Substitutions in a minibinder against an XRE family transcriptional regulator

Target, a DNA-binding regulator from Eubacteriales: MTRSYKKLWHILLDRDMSRSQLRKKAGISTNALAKLGKDESLPLETLEKVCAALDCTLDDILEYVPDKETDGGVDE

Starting binder, 89 residues: LEELFEELERMVREGRSPRELLRFARRVLRRIMRRARREGASRRALRRAKRDAFYLTGILFNYAAPIPELERVADIVWEEFMRWYRRNQ

Co-folded model of the target and the binder:
């Protein structure tokens, strides 16, 4: 299972909202925003701040996709 | 267009200055806008252009933690795109 925040970016695009606007409204750091862009792990509290800023649920921004897309135990 | 995105990411990883990165990002943005105009600036063409500009700025944001000025570069590029986008709506 591989973590994806793709649904988050679709919400921003639909609302004409920049990543910078999201970061400031949610009160999260540039490091947290970079991790979102890289589909990296974040504390649940940080994700809750994003959801509060967008008035949505965790399921609206986060999904897990099958590993065959990005991870098959292969580095290359 | 994908080749230009790959080149931008390579330039960021190479440590190119924010000024050089802004110049290149503007070049990519002009390519995005030109393509949309060639497609008649239709609603579909404009939405594609917005997605591409959003992706472009995302490349810069992925490196903004160690290089804070890249957030400002990305904001400049996004604002320039959105100004154009609104004129074509």
């Amino acid at each position: 299972m591989t973590r994806s925040y793709k649904k988050l970016w679709h919400i921003l695009l639909d609302r004409d909202m920049s990543r910078s606007q999201l970061r400031k409204k949610a009160g999260i750091s540039t490091n947290a925003l970079a991790k979102l862009g890289k589909d990296e792990s974040l504390p649940l509290e940080t994700l809750e701040k994003v959801c509060a800023a967008l008035d949505c649920t965790l399921d609206d921004i986060l999904e897990y996709v099958p590993d065959k897309e990005t991870d098959g135990g292969v580095d290359e | 267009l994908e080749e230009l995105f790959e080149e931008l990411e390579r330039m960021v990883r190479e440590g190119r200055s924010p000024r050089e990165l802004l110049r290149f990002a503007r070049r990519v943005l002009r390519r995005i806008m030109r393509r949309a105009r060639r497609e008649g600036a239709s609603r579909r063409a404009l939405r594609r252009a917005k997605r591409d500009a959003f992706y472009l700025t995302g490349i810069l944001f992925n490196y903004a933690a160690p290089i804070p000025e890249l957030e400002r570069v990305a904001d400049i590029v996004w604002e320039e795109f959105m100004r154009w986008y609104r004129r074509n709506q």

The site comprised target helix residues Trp9, Leu12, Leu13, Arg19, Ser20, Gln21, Arg23, Lys24, Thr30, Asn31, Leu33, Ala34, Gly37 and Lys38, plus loop residues Asp16, Met17 and Ser18. The binder faced it with helices 3 and 4 and the loop between them. All structures and effects on binding were computed, not measured, with each call resting on how a structure prediction model scored the interface.

Round 1 changed the binder's Asn62 to Asp in helix 3. Asn had rested on target Gly37 and Lys38, hydrogen bonding to Lys38 through its backbone. The substitution was predicted to be tolerated but was not kept. Asp formed a salt bridge with target Arg19, while binder Phe54 and Thr57 lost their hydrogen bonds to that arginine, so gains and losses may have cancelled.

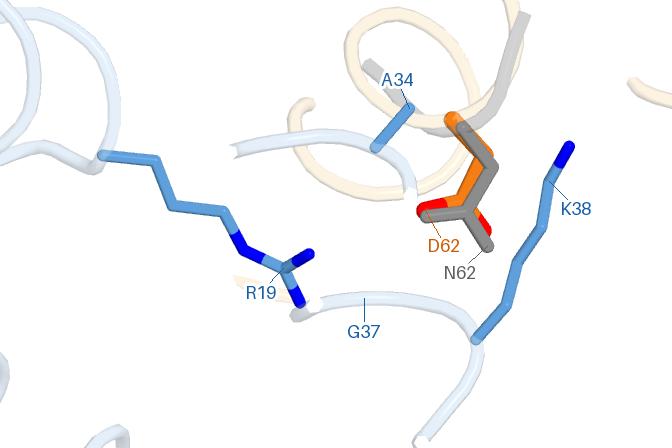
Asn62 to Asp near target Arg19, Ala34, Gly37 and Lys38, with the old side chain gray, the new one orange and target residues blue. Each close-up shows one of several predicted models, with close polar atoms joined by dashes; the text goes by what most predictions agree on, which may be fewer bonds.

In round 2, Glu71 to Gln altered a helix 4 residue salt-bridged to target Arg23. Predicted affinity held level, and Glu stayed. Gln hydrogen bonded to Arg23, apparently an adequate replacement here.

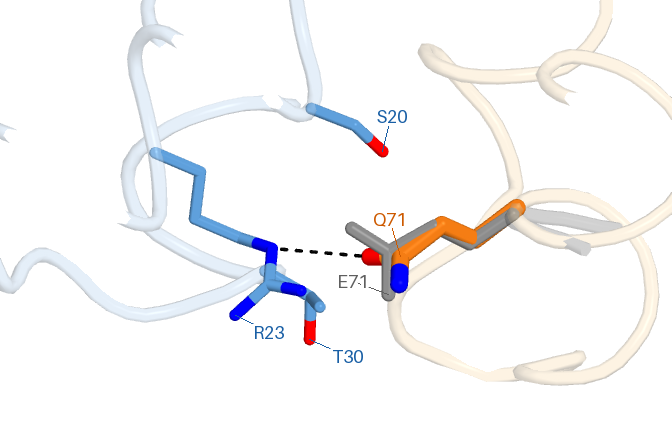
Glu71 to Gln beside target Ser20, Arg23 and Thr30.

Round 3 tried Asp75 to Ser in helix 4, where Asp hydrogen bonded to target Ser20. Predicted affinity fell. The shorter serine hardly reached Ser20, and although binder Glu71 picked up a bond to that residue, this seemingly did not compensate.

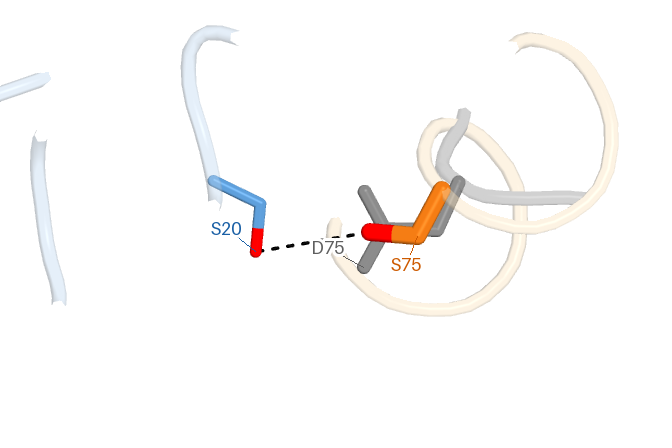
Asp75 to Ser opposite target Ser20.

Round 4 took Gly58 to Trp, at a helix 3 position that only grazed target Arg19. The variant was expected to be a much weaker binder. Trp lay against target Arg19 and Gly37, but binder Phe54 and Thr57 lost their bonds to Arg19, and Asn62 left Gly37. The large ring probably crowded its neighbours out.

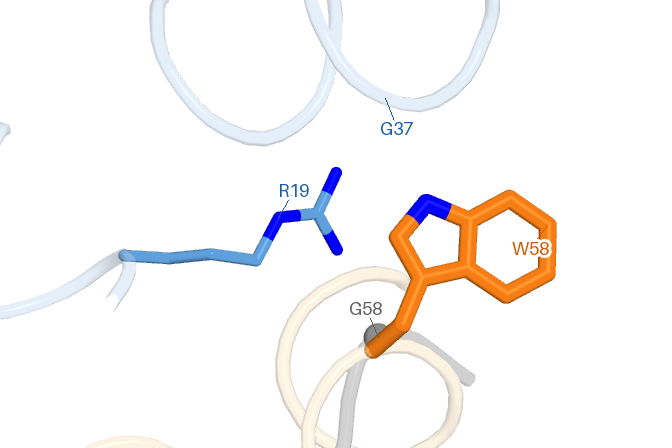
Gly58 to Trp with target Arg19 and Gly37.

Round 5 was Phe54 to Met in helix 3. Phe had nestled against target Trp9, Leu12, Leu13 and Arg19, with its backbone hydrogen bonded to Arg19. Predicted affinity decreased. Met kept the hydrophobic partners but lost Arg19, as did binder Thr57, suggesting that a flexible chain filled this patch less well than the ring.

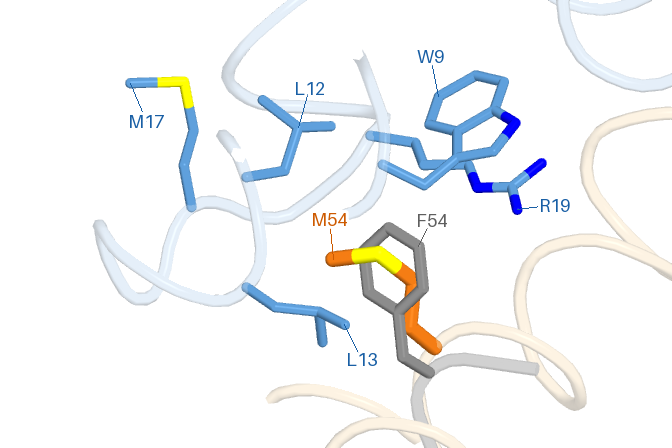
Phe54 to Met among target Trp9, Leu12, Leu13, Met17 and Arg19.

Round 6 returned to the hydrogen bond with target Ser20, changing Asp75 to Phe. This was predicted to be severely damaging. Phe made little contact with Ser20, and a bulky nonpolar ring likely suited this polar spot poorly.

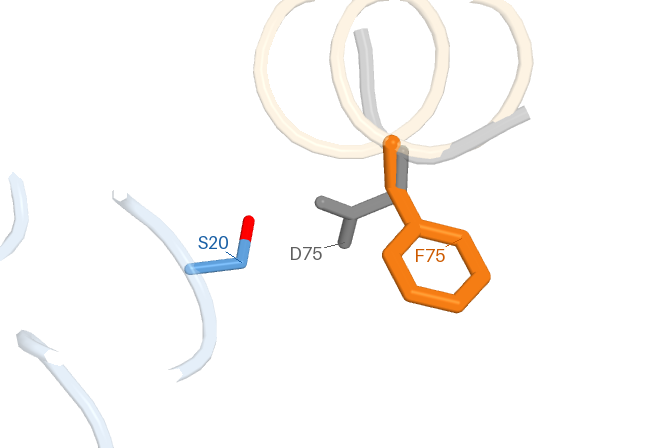
Asp75 to Phe opposite target Ser20.

In round 7, Phe54 to Trp enlarged the ring on the target's Trp9, Leu12, Leu13 and Arg19. The design was inferior by the score. Trp retained those contacts and added target Ser18, but binder Trp78 came off Ser18 and Met82 off target Asp16. The extra bulk may have displaced helix 4.

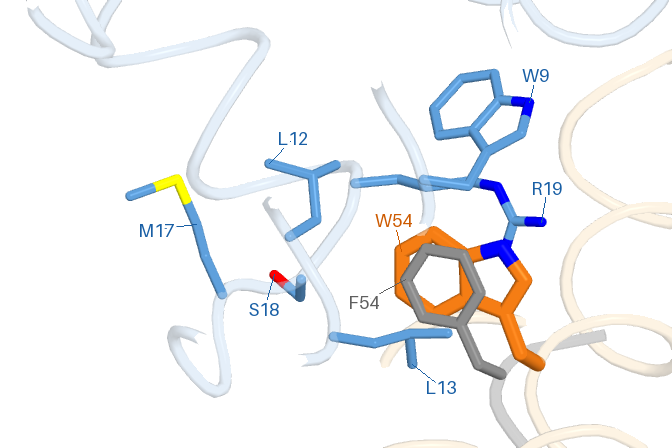
Phe54 to Trp among target Trp9, Leu12, Leu13, Met17, Ser18 and Arg19.

Round 8 changed Asp75 to Thr, again at the partner of target Ser20. Predicted affinity was essentially unchanged, and Asp remained. Thr also fell short of Ser20, while binder Glu71 packed against target Arg23. Losing the hydrogen bond therefore could not alone account for the earlier declines, and the contacts did not clearly explain why Thr fared better than Ser.

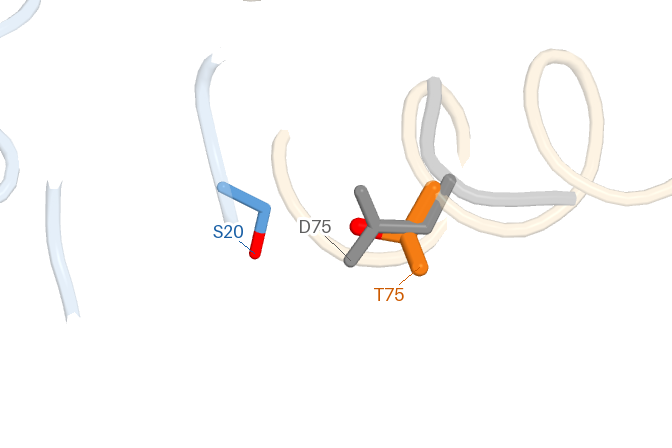
Asp75 to Thr opposite target Ser20.

Round 9, Asn62 to Gln, lengthened the amide lying on target Gly37 and Lys38. It was predicted to be advantageous, and the variant became the running best. Gln only brushed target Ala34, Gly37 and Lys38, so its contacts offered no clear reason for the gain.

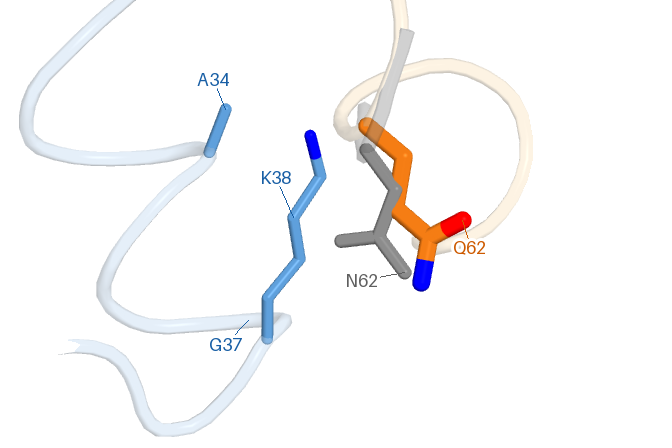
Asn62 to Gln near target Ala34, Gly37 and Lys38.

Round 10 made Lys50 to Gly in helix 3. Lys had packed against target Leu13, hydrogen bonded to its backbone and formed a salt bridge with target Asp16. Predicted affinity fell steeply. Gly merely skimmed target Trp9, and the binder shifted, its Phe54 leaving Leu13 for target Leu8 and Gly37. Lys had probably anchored this end of the helix, though glycine may also have loosened the helix itself.

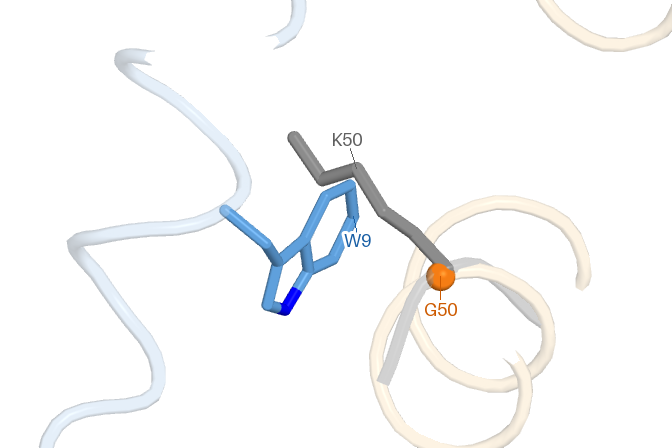
Lys50 to Gly near target Trp9, with the old binder laid onto the new pose.

In round 11, Phe54 to Asp put a charge where the ring met target Trp9, Leu12, Leu13 and Arg19. A far weaker binder was expected. Asp kept Leu13 and formed a salt bridge with Arg19 but gave up Trp9 and Leu12. The ion pair was apparently a poor trade for hydrophobic burial.

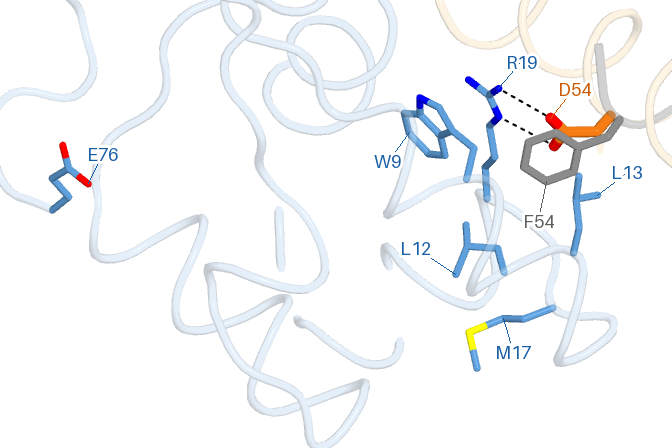
Phe54 to Asp with target Trp9, Leu12, Leu13, Met17, Arg19 and Glu76.

Round 12 repeated Glu71 to Gln on the running best, in which Glu packed against and hydrogen bonded to target Ser20 as well as pairing with Arg23. Predicted affinity decreased. Gln held only a hydrogen bond to Arg23. Unlike in round 2, there was a Ser20 contact to lose, which may explain the difference.

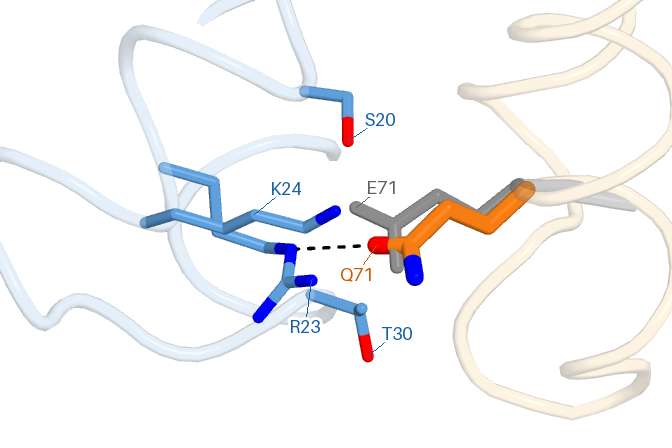
Glu71 to Gln beside target Ser20, Arg23, Lys24 and Thr30.

Round 13 tested Glu79 to Asp, at a helix 4 residue in faint contact with target Gln21. The substitution was predicted to be neutral and was not adopted. Asp had no consistent partner, as might be expected at the rim of the interface.

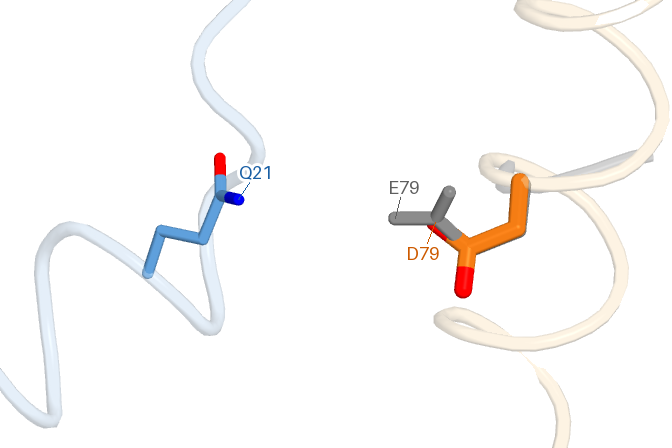
Glu79 to Asp near target Gln21.

Round 14 changed Trp78 to Arg in helix 4, where the indole lay on target Ser18. This was predicted to be highly damaging. The complex could no longer be placed reliably, leaving no contacts to interpret. A flexible, charged chain plausibly could not replace a broad ring against the target's loop.

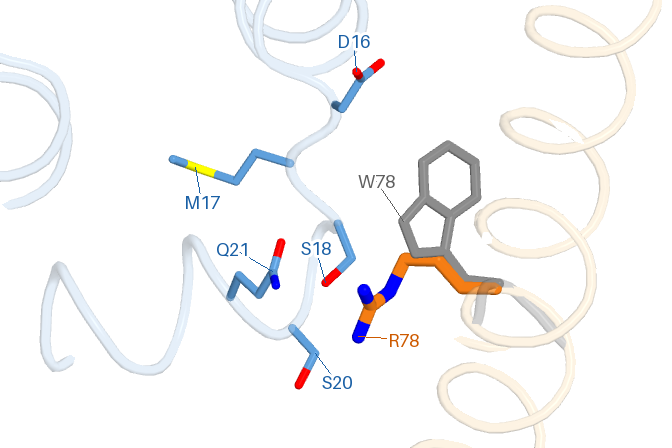
Trp78 to Arg, laid onto the earlier pose, with target Asp16, Met17, Ser18, Ser20 and Gln21.

In round 15, Tyr55 to Lys altered a helix 3 residue with no lasting target contact. Predicted affinity barely moved, and Tyr stayed. Lys found no steady partner either, which probably explained the indifference.

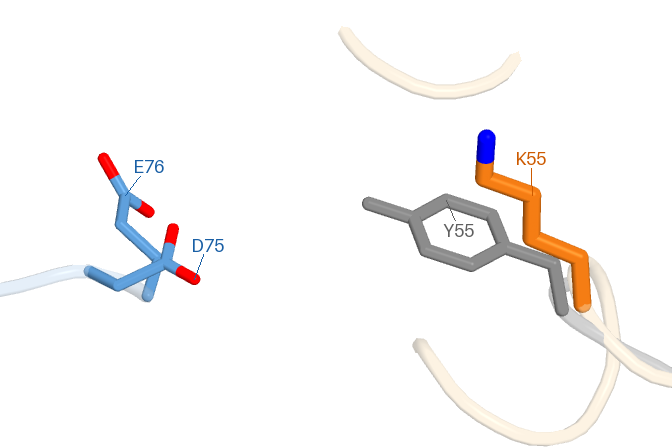
Tyr55 to Lys with the target's Asp75 and Glu76.

Round 16 was Phe61 to Asp in helix 3, where Phe covered target Arg19, Ser20 and Leu33. Predicted affinity rose, making this the running best. Asp touched just Leu33, and binder Thr57 lost its bond to Arg19. However, binder Gln62 now hydrogen bonded to the target's Ala34 backbone and packed on Gly37, while binder Ala64 reached target Thr30. The smaller side chain may have let this segment settle closer. Its charge may also have suited the nearby Arg19, though no salt bridge appeared.

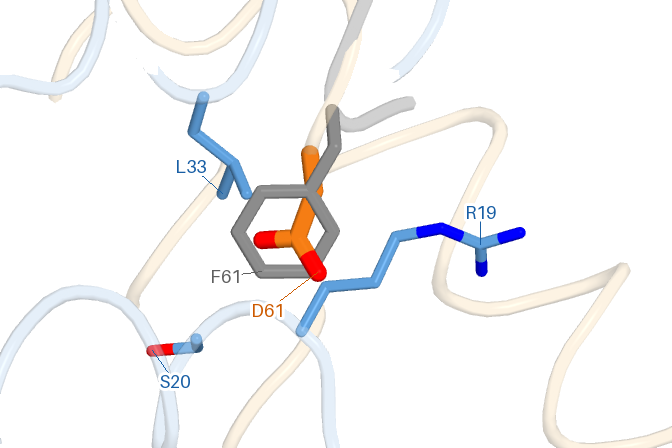
Phe61 to Asp beside target Arg19, Ser20 and Leu33.

Round 17 retried Tyr55 to Lys, with Tyr now grazing target Arg19. It was predicted to be tolerated and was not carried forward. Lys was equally peripheral. Binder Asp61 gained a bond to the target's Ser20 backbone while Gln62 slipped off Gly37, perhaps an even exchange.

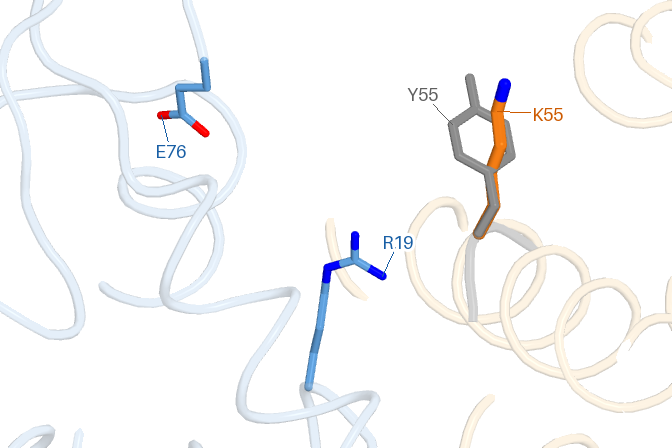
Tyr55 to Lys with target Arg19 and Glu76.

Round 18, Asp61 to Lys, reversed the charge of the residue resting on target Leu33. Predicted affinity fell sharply, and no dependable binding arrangement emerged. Since both Phe and Asp had been accommodated, repulsion between Lys and target Arg19 was a plausible cause.

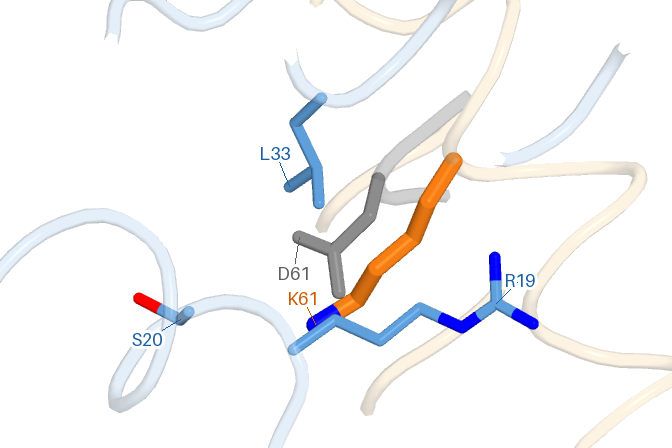
Asp61 to Lys beside target Arg19, Ser20 and Leu33.

Round 19 changed Glu71 to Ser. Glu had packed against target Ser20 and Arg23, with a hydrogen bond to the former and a salt bridge to the latter. The variant was comparable by the score, so Glu stayed. Ser hydrogen bonded to both residues, suggesting that keeping both partners mattered more than charge, although binder Asp61 also gained contacts with target Arg19 and Ser20.

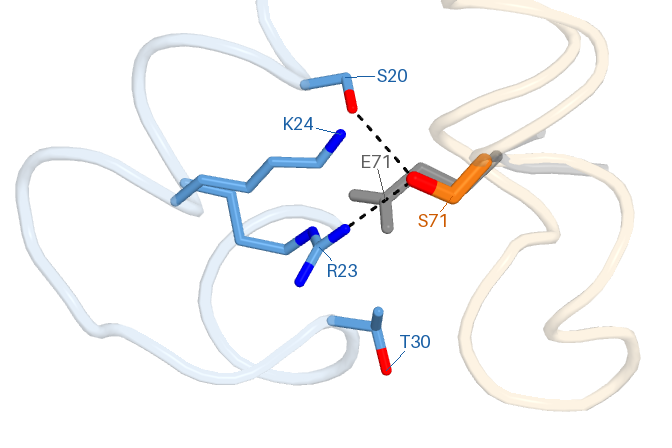
Glu71 to Ser beside target Ser20, Arg23, Lys24 and Thr30.

The best design overall came from round 16 and carried Asn62 to Gln and Phe61 to Asp. Its interface was confidently modelled, and it was expected to be a much stronger binder than the start.

Final binder: LEELFEELERMVREGRSPRELLRFARRVLRRIMRRARREGASRRALRRAKRDAFYLTGILDQYAAPIPELERVADIVWEEFMRWYRRNQ

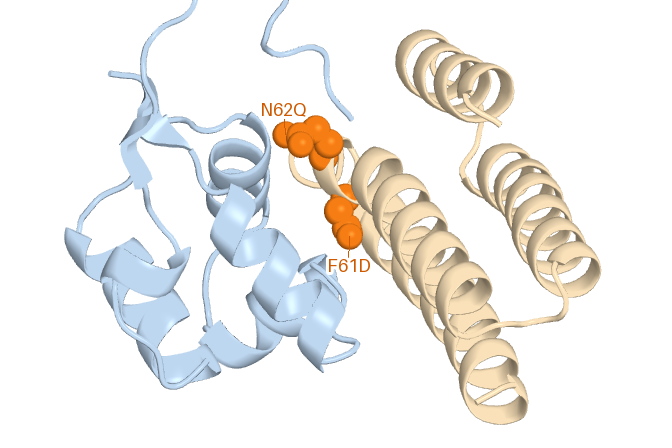
The final complex, with the target pale blue, the binder pale orange and side chains that differ from the start as orange spheres.

Against this target, the predictions favored three binder anchors: Lys50 on target Leu13 and Asp16, Phe54 on the patch around target Trp9, Leu12 and Leu13, and Trp78 on the target loop from Asp16 to Ser18. At position 54, Phe was preferred to larger, more flexible or charged alternatives. Near the end of helix 3, they favored a small acidic Asp at 61 and Gln at 62, reaching target Ala34 and Gly37. Facing target Ser20, Arg23 and Lys24, they favored polar residues: Glu or Ser at 71, and Asp or Thr at 75. Binder positions 55 and 79 accepted the changes tried. The predictions argued most strongly against bulky rings at 58 or 75, positive charge at 61 or 78, an acid at 54, and removing the side chain at 50.